Mutating a nanobody against C. elegans exc-13

The target is Excretory canal abnormal exc-13 from Caenorhabditis elegans.

Target sequence: ASVATASAKGSNCTVQDGYAALMCLVRLSDFAEKVDNLDMNDKTKLKEFKRSCDSLHSCYSNLNCTTKSDDEKDKYVESIKQYCDAVVYVSDGFSKCSDKLNEKKSKCFDDWDPIPNKIHLEEDEAKIEKIKNEACKTYFGKDDCMKKEITETCGKEEWDSFRKQFVNLSGGLVSKCDFSRFE

Starting nanobody, numbered sequentially along the chain: EVQLVESGGGLVQPGGSLRLSCAASGFFFGKAIFIGWVRRAPGKGEELVAYIFVLLGMTDYADSVKGRFTISADISKNTAYLQMNSLRVEDTAVYYCAKLDGSGGLNFDHWGQGTLVTVSS

Backbone model:
Amino acid sequence: ASVATASAKGSNCTVQDGYAALMCLVRLSDFAEKVDNLDMNDKTKLKEFKRSCDSLHSCYSNLNCTTKSDDEKDKYVESIKQYCDAVVYVSDGFSKCSDKLNEKKSKCFDDWDPIPNKIHLEEDEAKIEKIKNEACKTYFGKDDCMKKEITETCGKEEWDSFRKQFVNLSGGLVSKCDFSRFE
Amino acid sequence: EVQLVESGGGLVQPGGSLRLSCAASGFFFGKAIFIGWVRRAPGKGEELVAYIFVLLGMTDYADSVKGRFTISADISKNTAYLQMNSLRVEDTAVYYCAKLDGSGGLNFDHWGQGTLVTVSS
Repeated sequence: ASVATASAKGSNCTVQDGYAALMCLVRLSDFAEKVDNLDMNDKTKLKEFKRSCDSLHSCYSNLNCTTKSDDEKDKYVESIKQYCDAVVYVSDGFSKCSDKLNEKKSKCFDDWDPIPNKIHLEEDEAKIEKIKNEACKTYFGKDDCMKKEITETCGKEEWDSFRKQFVNLSGGLVSKCDFSRFE
Repeated sequence: EVQLVESGGGLVQPGGSLRLSCAASGFFFGKAIFIGWVRRAPGKGEELVAYIFVLLGMTDYADSVKGRFTISADISKNTAYLQMNSLRVEDTAVYYCAKLDGSGGLNFDHWGQGTLVTVSS
């Protein structure tokens, strides 16, 4: 088969480049399965997730010939990294602090539920937007109580890490929120 | 039970636009979900025209529709969309929304009933 009909962008993509791109889609499918099976209390499942993270990130980072623009590829690589780093932080970096918060029976931490319940069941767009806006206001607890609790219990550096990772995740889980109040 | 329901198909002239919807039930879009749009033209095989990995917002398109079609998802409505612009006669097909099986490869394990798109003058 002729490759002379390649895209107007002057692509030099070979059959091997097409195969490489298909393999990244396979790795993305594997990553999706590992996310669905993720269990923070199961070290084997967490290890498999971390391996899928490295596999997926490496695949997209190394694509040399694709129909995607460099900007689009960079966004996907960054999205993979941000999600994977956040899971690692939750499973490893934050675990000591969460234990302390549980031992002191922090009401703020016990009540902290950043993901709006049943928003997917709501059909009224105005009500959905109101729920999203309220979720942004209380993403770090009522009156941002998580900032005070984590800072006092675990230190400012732990709060900075917690804030960074959960801000990075917020757009994919809740809404695009403005968190400049923490700067 | 997983269900996918397509809507938004119809008759449109070349150059026109349509927006297809895929409402999902029996699973939550906020998880690691692939949703794809597959079309089947009369006398032709199946073509994956677009997919979205909802968790990370990663999308891709068949060359035949790139620049004209846009796939998106609204997690709060558990619904995926295919915005089809600059439609051509060759886009005439039944369009199916499908959920990708995460066992590797491009295997779709759940399909909607399909919605017919007819592009003719």

All structures and outcomes here are computed predictions, and none has been tested by experiment.

The first design carries L106F in the binder's CDR3, where leucine rests against target L25. Predicted affinity is about the same, so leucine stays. The pose shifts, phenylalanine only grazes target L25 and S29, and binder Y51 loses its contact with L25. The larger ring seems to add no useful packing.

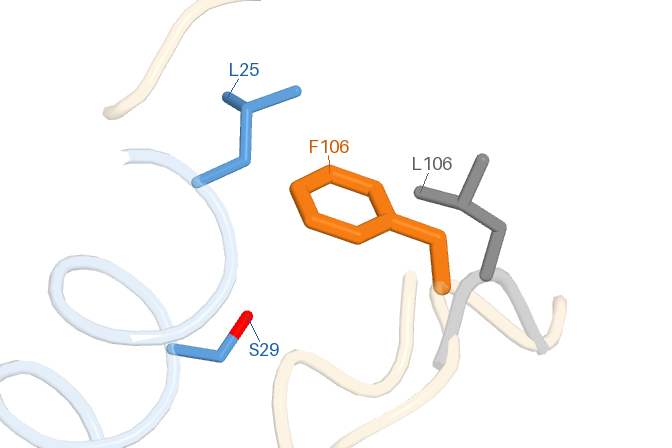
L106F near target L25 and S29, with the old binder laid onto the new pose, the old side chain gray, the new one orange and target residues blue. In every panel, a dashed line is a polar contact in that particular model; only those that persist from model to model count as bonds in the text.

T59I changes a CDR2 threonine that hydrogen-bonds to target Y76 through its side chain, and to target K68 and Y76 through its backbone. The mutation is computed to be neutral and is not kept. In a shifted pose, isoleucine loses the side-chain bond but preserves the backbone bonds, suggesting that the hydroxyl is dispensable.

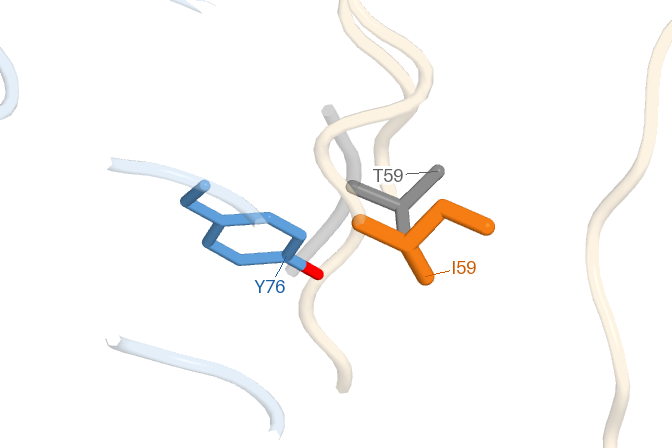
T59I beside target Y76.

A32G removes a methyl group in CDR1 that lies against target A32 and V35. This design is expected to be a stronger binder and becomes the best design so far. The backbone of binder G32 now hydrogen-bonds to target D36. Binder L56 reaches target S79 and binder G104 bonds to target S29, although the salt bridge from binder D60 to target K68 is lost. Being small and flexible, glycine may let the loop's backbone settle closer to the target helix.

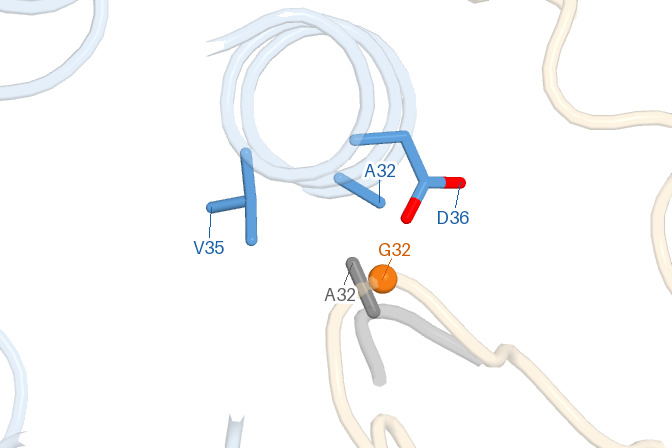
A32G with target A32, V35 and D36, the old binder laid onto the new pose.

G32R puts a long, positive side chain on the glycine that bonds to the acidic target D36. Predicted affinity is lower, and glycine stays. Arginine forms a salt bridge with D36 and touches target V35, but the pose shifts and binder L55, L56 and M58 lose contact with target G172, S79 and I80, respectively. The new charge pair probably does not repay the disturbance to CDR2.

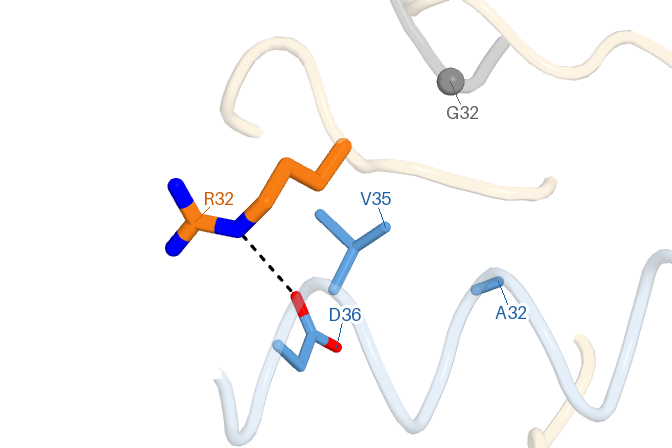
G32R with target A32, V35 and D36.

G32M tries a flexible, nonpolar side chain in the same spot beside target D36. By the model, this design is far less likely to bind, and it is dropped. No reliable pose emerges, so contacts cannot explain the result. Methionine may crowd the site without arginine's compensating charge.

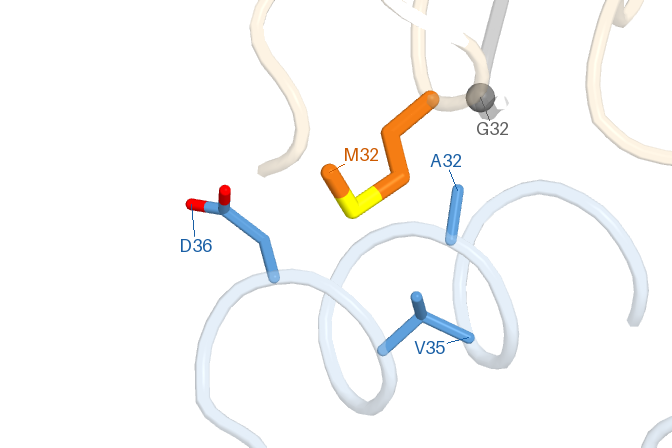
G32M with target A32, V35 and D36.

F34A removes a CDR1 ring that sits against target L25 and L28. The mutation is predicted to destabilize the complex greatly, so phenylalanine is retained. The binder can no longer be placed with confidence. Alanine is probably too short to cover these leucines and shield them from water.

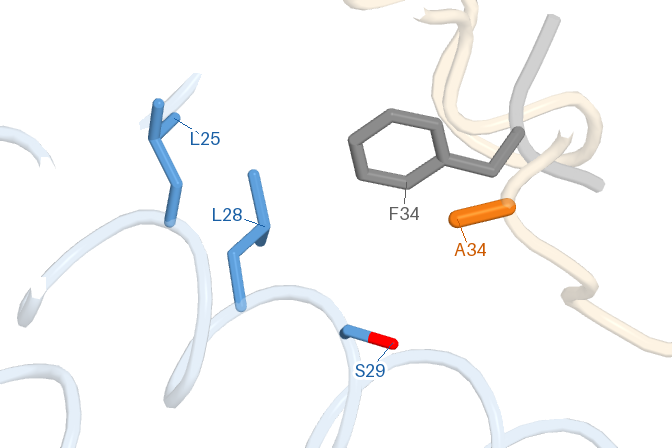
F34A with target L25, L28 and S29.

The next design combines F28N/K31E/L55Y/T59K. Binder F28 brushes target I119, H120 and L173, and binder K31 brushes target V35 and D36. Binder L55 lies against target V35, Y83 and G172, while binder T59 bonds to target Y76. The set is computed to be highly unfavorable and is discarded. With no dependable pose, the cause is uncertain: glutamate might repel target D36, or tyrosine might not fit leucine's space.

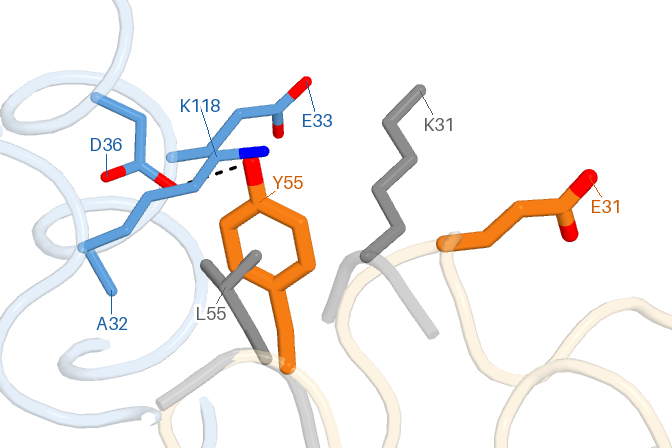
L55Y and K31E with target A32, E33, D36 and K118, the old binder laid onto the new pose.

F34R/F53V/L55M/G102N again alters binder F34, on target L25 and L28, and binder L55, on target V35, Y83 and G172. It also replaces F53, which covers target L28, F31 and A32, and G102, which grazes target E33. This design is expected to be a much weaker binder and is set aside. It has no trustworthy pose, and no single mutation can be blamed, though stripping aromatic rings from a nonpolar patch is a plausible cause.

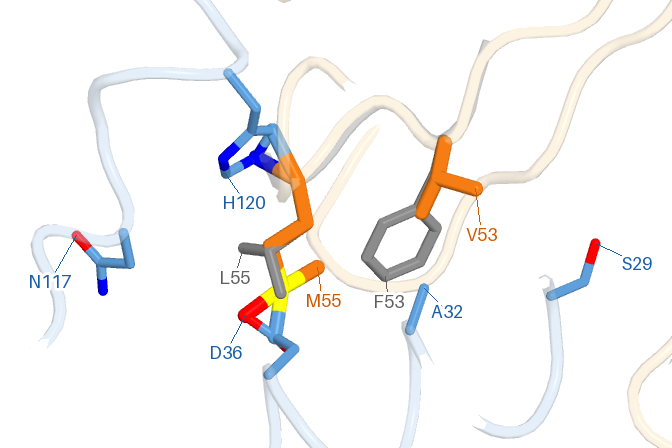
L55M and F53V with target S29, A32, D36, N117 and H120, the old binder laid onto the new pose.

M58I changes a CDR2 methionine nestled among target L28, Y60, Y76 and I80. Predicted affinity is slightly higher, and M58I joins A32G in the best design so far. Isoleucine touches the same residues, so the contacts do not explain the gain. Its stiffer, branched side chain may give up less freedom on binding.

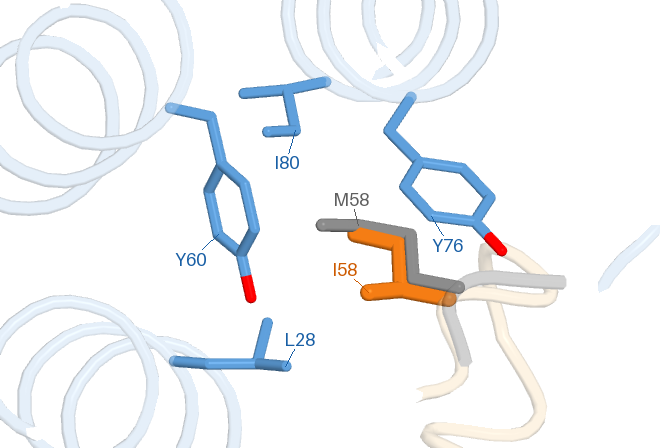
M58I among target L28, Y60, Y76 and I80.

V54P replaces a CDR2 valine that has no lasting contact with the target. The design is about as likely to bind, by the model, and valine stays. Proline makes no lasting contact either, but the pose shifts: binder D74 gains a salt bridge to target K132, while binder F34, L55 and I58 each lose some packing. These changes may roughly cancel.

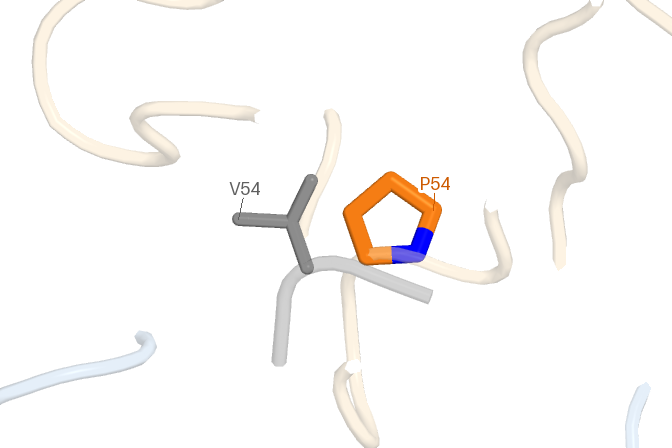
V54P, with no target residue close enough to be drawn.

In F28Q/K31H/T59D/G104H, the outgoing F28 rests on target I119 and L173, and K31 skims target V35, D36, G172 and L173. Binder T59 bonds to target K68 and Y76, and binder G104 to target S29. Predicted affinity is essentially unchanged, and the set is not adopted. Binder Q28 hydrogen-bonds to target K132, binder H31 bonds to the backbone of target G172, and binder D59 adds a salt bridge to target K68, while H104 loses the bond to target S29. New polar contacts may bring little net gain because they replace bonds to water.

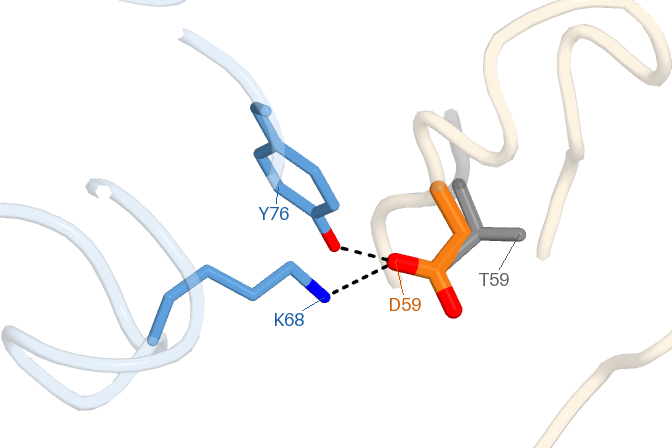
T59D with target K68 and Y76.

G32Y places an aromatic ring on the binder glycine whose backbone bonds to target D36. The mutation is computed to be strongly unfavorable, so glycine remains. Tyrosine only skims D36, and the hydrogen bond is gone. In the shifted pose, binder I33 meets the target helix, but binder L55, I58 and T59 all lose contacts. The ring apparently cannot fit without displacing the binder.

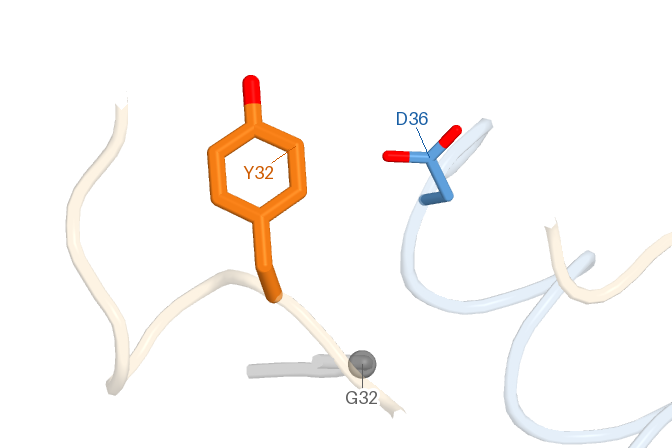
G32Y beside target D36, the old binder laid onto the new pose.

F28S/K31G/G104R/D109E spans CDR1 and CDR3. Binder F28 lies on target I119 and L173, K31 lightly touches the target around D36 and G172, G104 bonds to target S29, and D109 has no stable contact. The combination is predicted to stabilize the complex and becomes the best design so far. Binder S28 meets target H120, G31 grazes target V35 and D36, and neither R104 nor E109 steadily engages the target. The backbones of binder L56 and G102 gain bonds to target S79 and S29, respectively, while binder positions 104 and 105 lose theirs to S29. Smaller CDR1 side chains may help the loops settle, but no mutation's share is isolated.

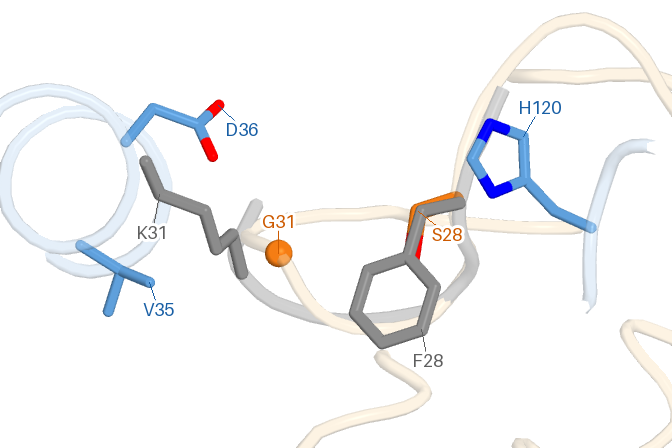
F28S and K31G with target V35, D36 and H120, the old binder laid onto the new pose.

L55V shortens the CDR2 leucine that presses against target V35 and Y83. The design is expected to be a weaker binder, and leucine is kept. Valine only just reaches target S79 and Y83, and binder Y51 and L56 lose packing against target L25 and S79, respectively. Leucine's length seems necessary to span the gap between target V35 and Y83.

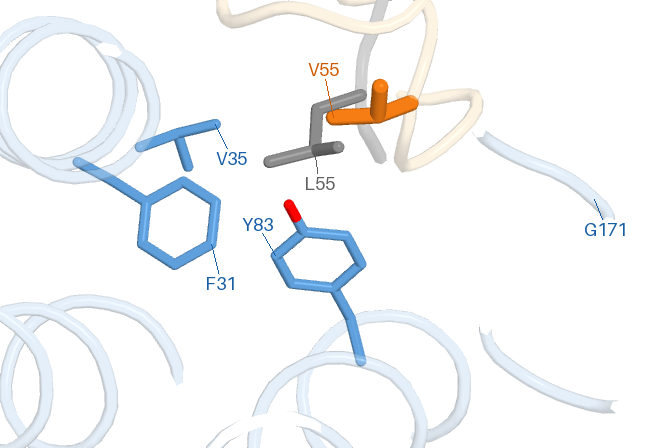
L55V with target F31, V35, Y83 and G171.

G30I/I33V/N107A/F108V changes CDR1 and CDR3 residues that have no persistent target contact. The set is computed to be neutral and is not carried forward. Binder I30 brushes target I115, while the others still make no steady contact. These positions probably tolerate the mutations because they lie outside the main interface.

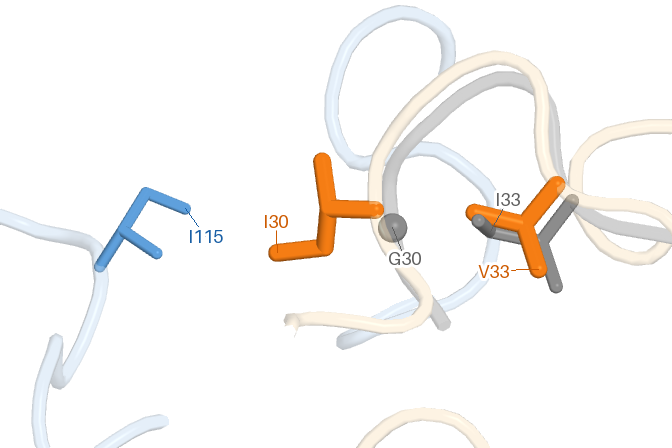
G30I and I33V with target I115.

S28F/G31K/G32S/I58M restores three starting residues and adds a serine. Beforehand, binder S28 touches target H120, G31 grazes target V35 and D36, G32 bonds to D36, and I58 sits among target L28, Y60, Y76 and I80. Predicted affinity is far lower, and the set is rejected. Binder F28 covers target I119, H120 and L173, S32 hydrogen-bonds to target A32 and D36, and M58 keeps the same neighbors. However, K31 makes no lasting contact, and binder L56 loses its bond to target S79 and its packing with target Y83. A penalty for serine would fit the other results at position 32, but the reversions may also contribute.

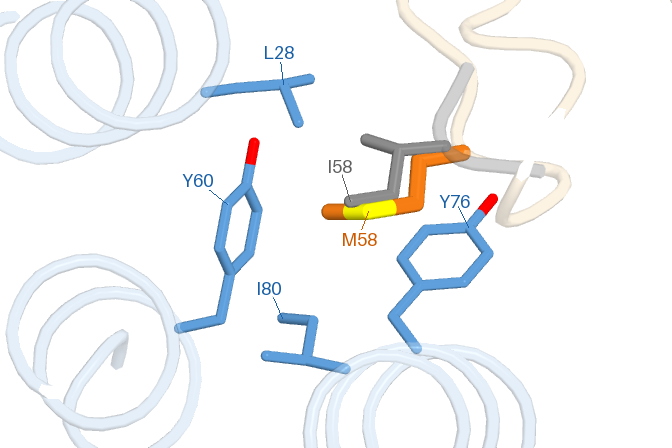
I58M among target L28, Y60, Y76 and I80.

The best design overall carries F28S/K31G/A32G/M58I/G104R/D109E. It is expected to be a much stronger binder than the starting nanobody, and its interface is predicted with confidence.

Final sequence: EVQLVESGGGLVQPGGSLRLSCAASGFSFGGGIFIGWVRRAPGKGEELVAYIFVLLGITDYADSVKGRFTISADISKNTAYLQMNSLRVEDTAVYYCAKLDGSRGLNFEHWGQGTLVTVSS

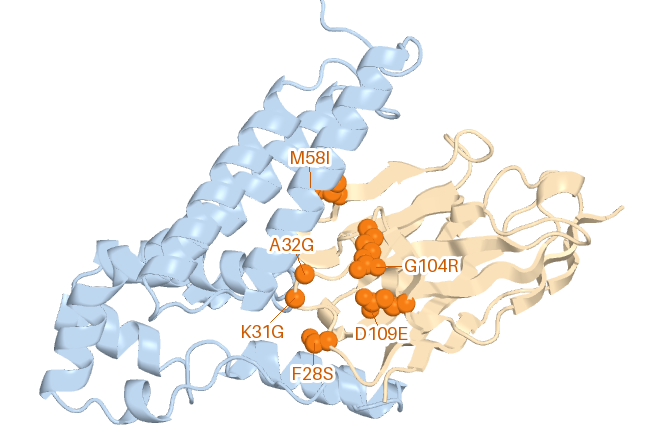
The final complex, with the target pale blue, the binder pale orange and the side chains that differ from the start as orange spheres.

The predictions favor a binder that covers this target's helices with well-fitted nonpolar side chains. Aromatic F34 and F53 lie over target L28 and A32, while binder Y51 and L106 meet target L25. Binder L55 spans target V35 and Y83, binder L56 contacts target F31, I80 and Y83, and isoleucine is slightly preferred to methionine at binder position 58.

In CDR1, the predictions favor glycine at 32, with its backbone bonded to target D36. Small residues at 28 and 31 are favored too, though only as part of a combination. Binder position 59 tolerates isoleucine, with its backbone bonds intact. The changes to avoid are adding a side chain at 32, removing the ring at 34 and shortening the leucine at 55. Extra salt bridges or hydrogen bonds do not reliably raise predicted affinity, especially when they come at the expense of CDR2 packing.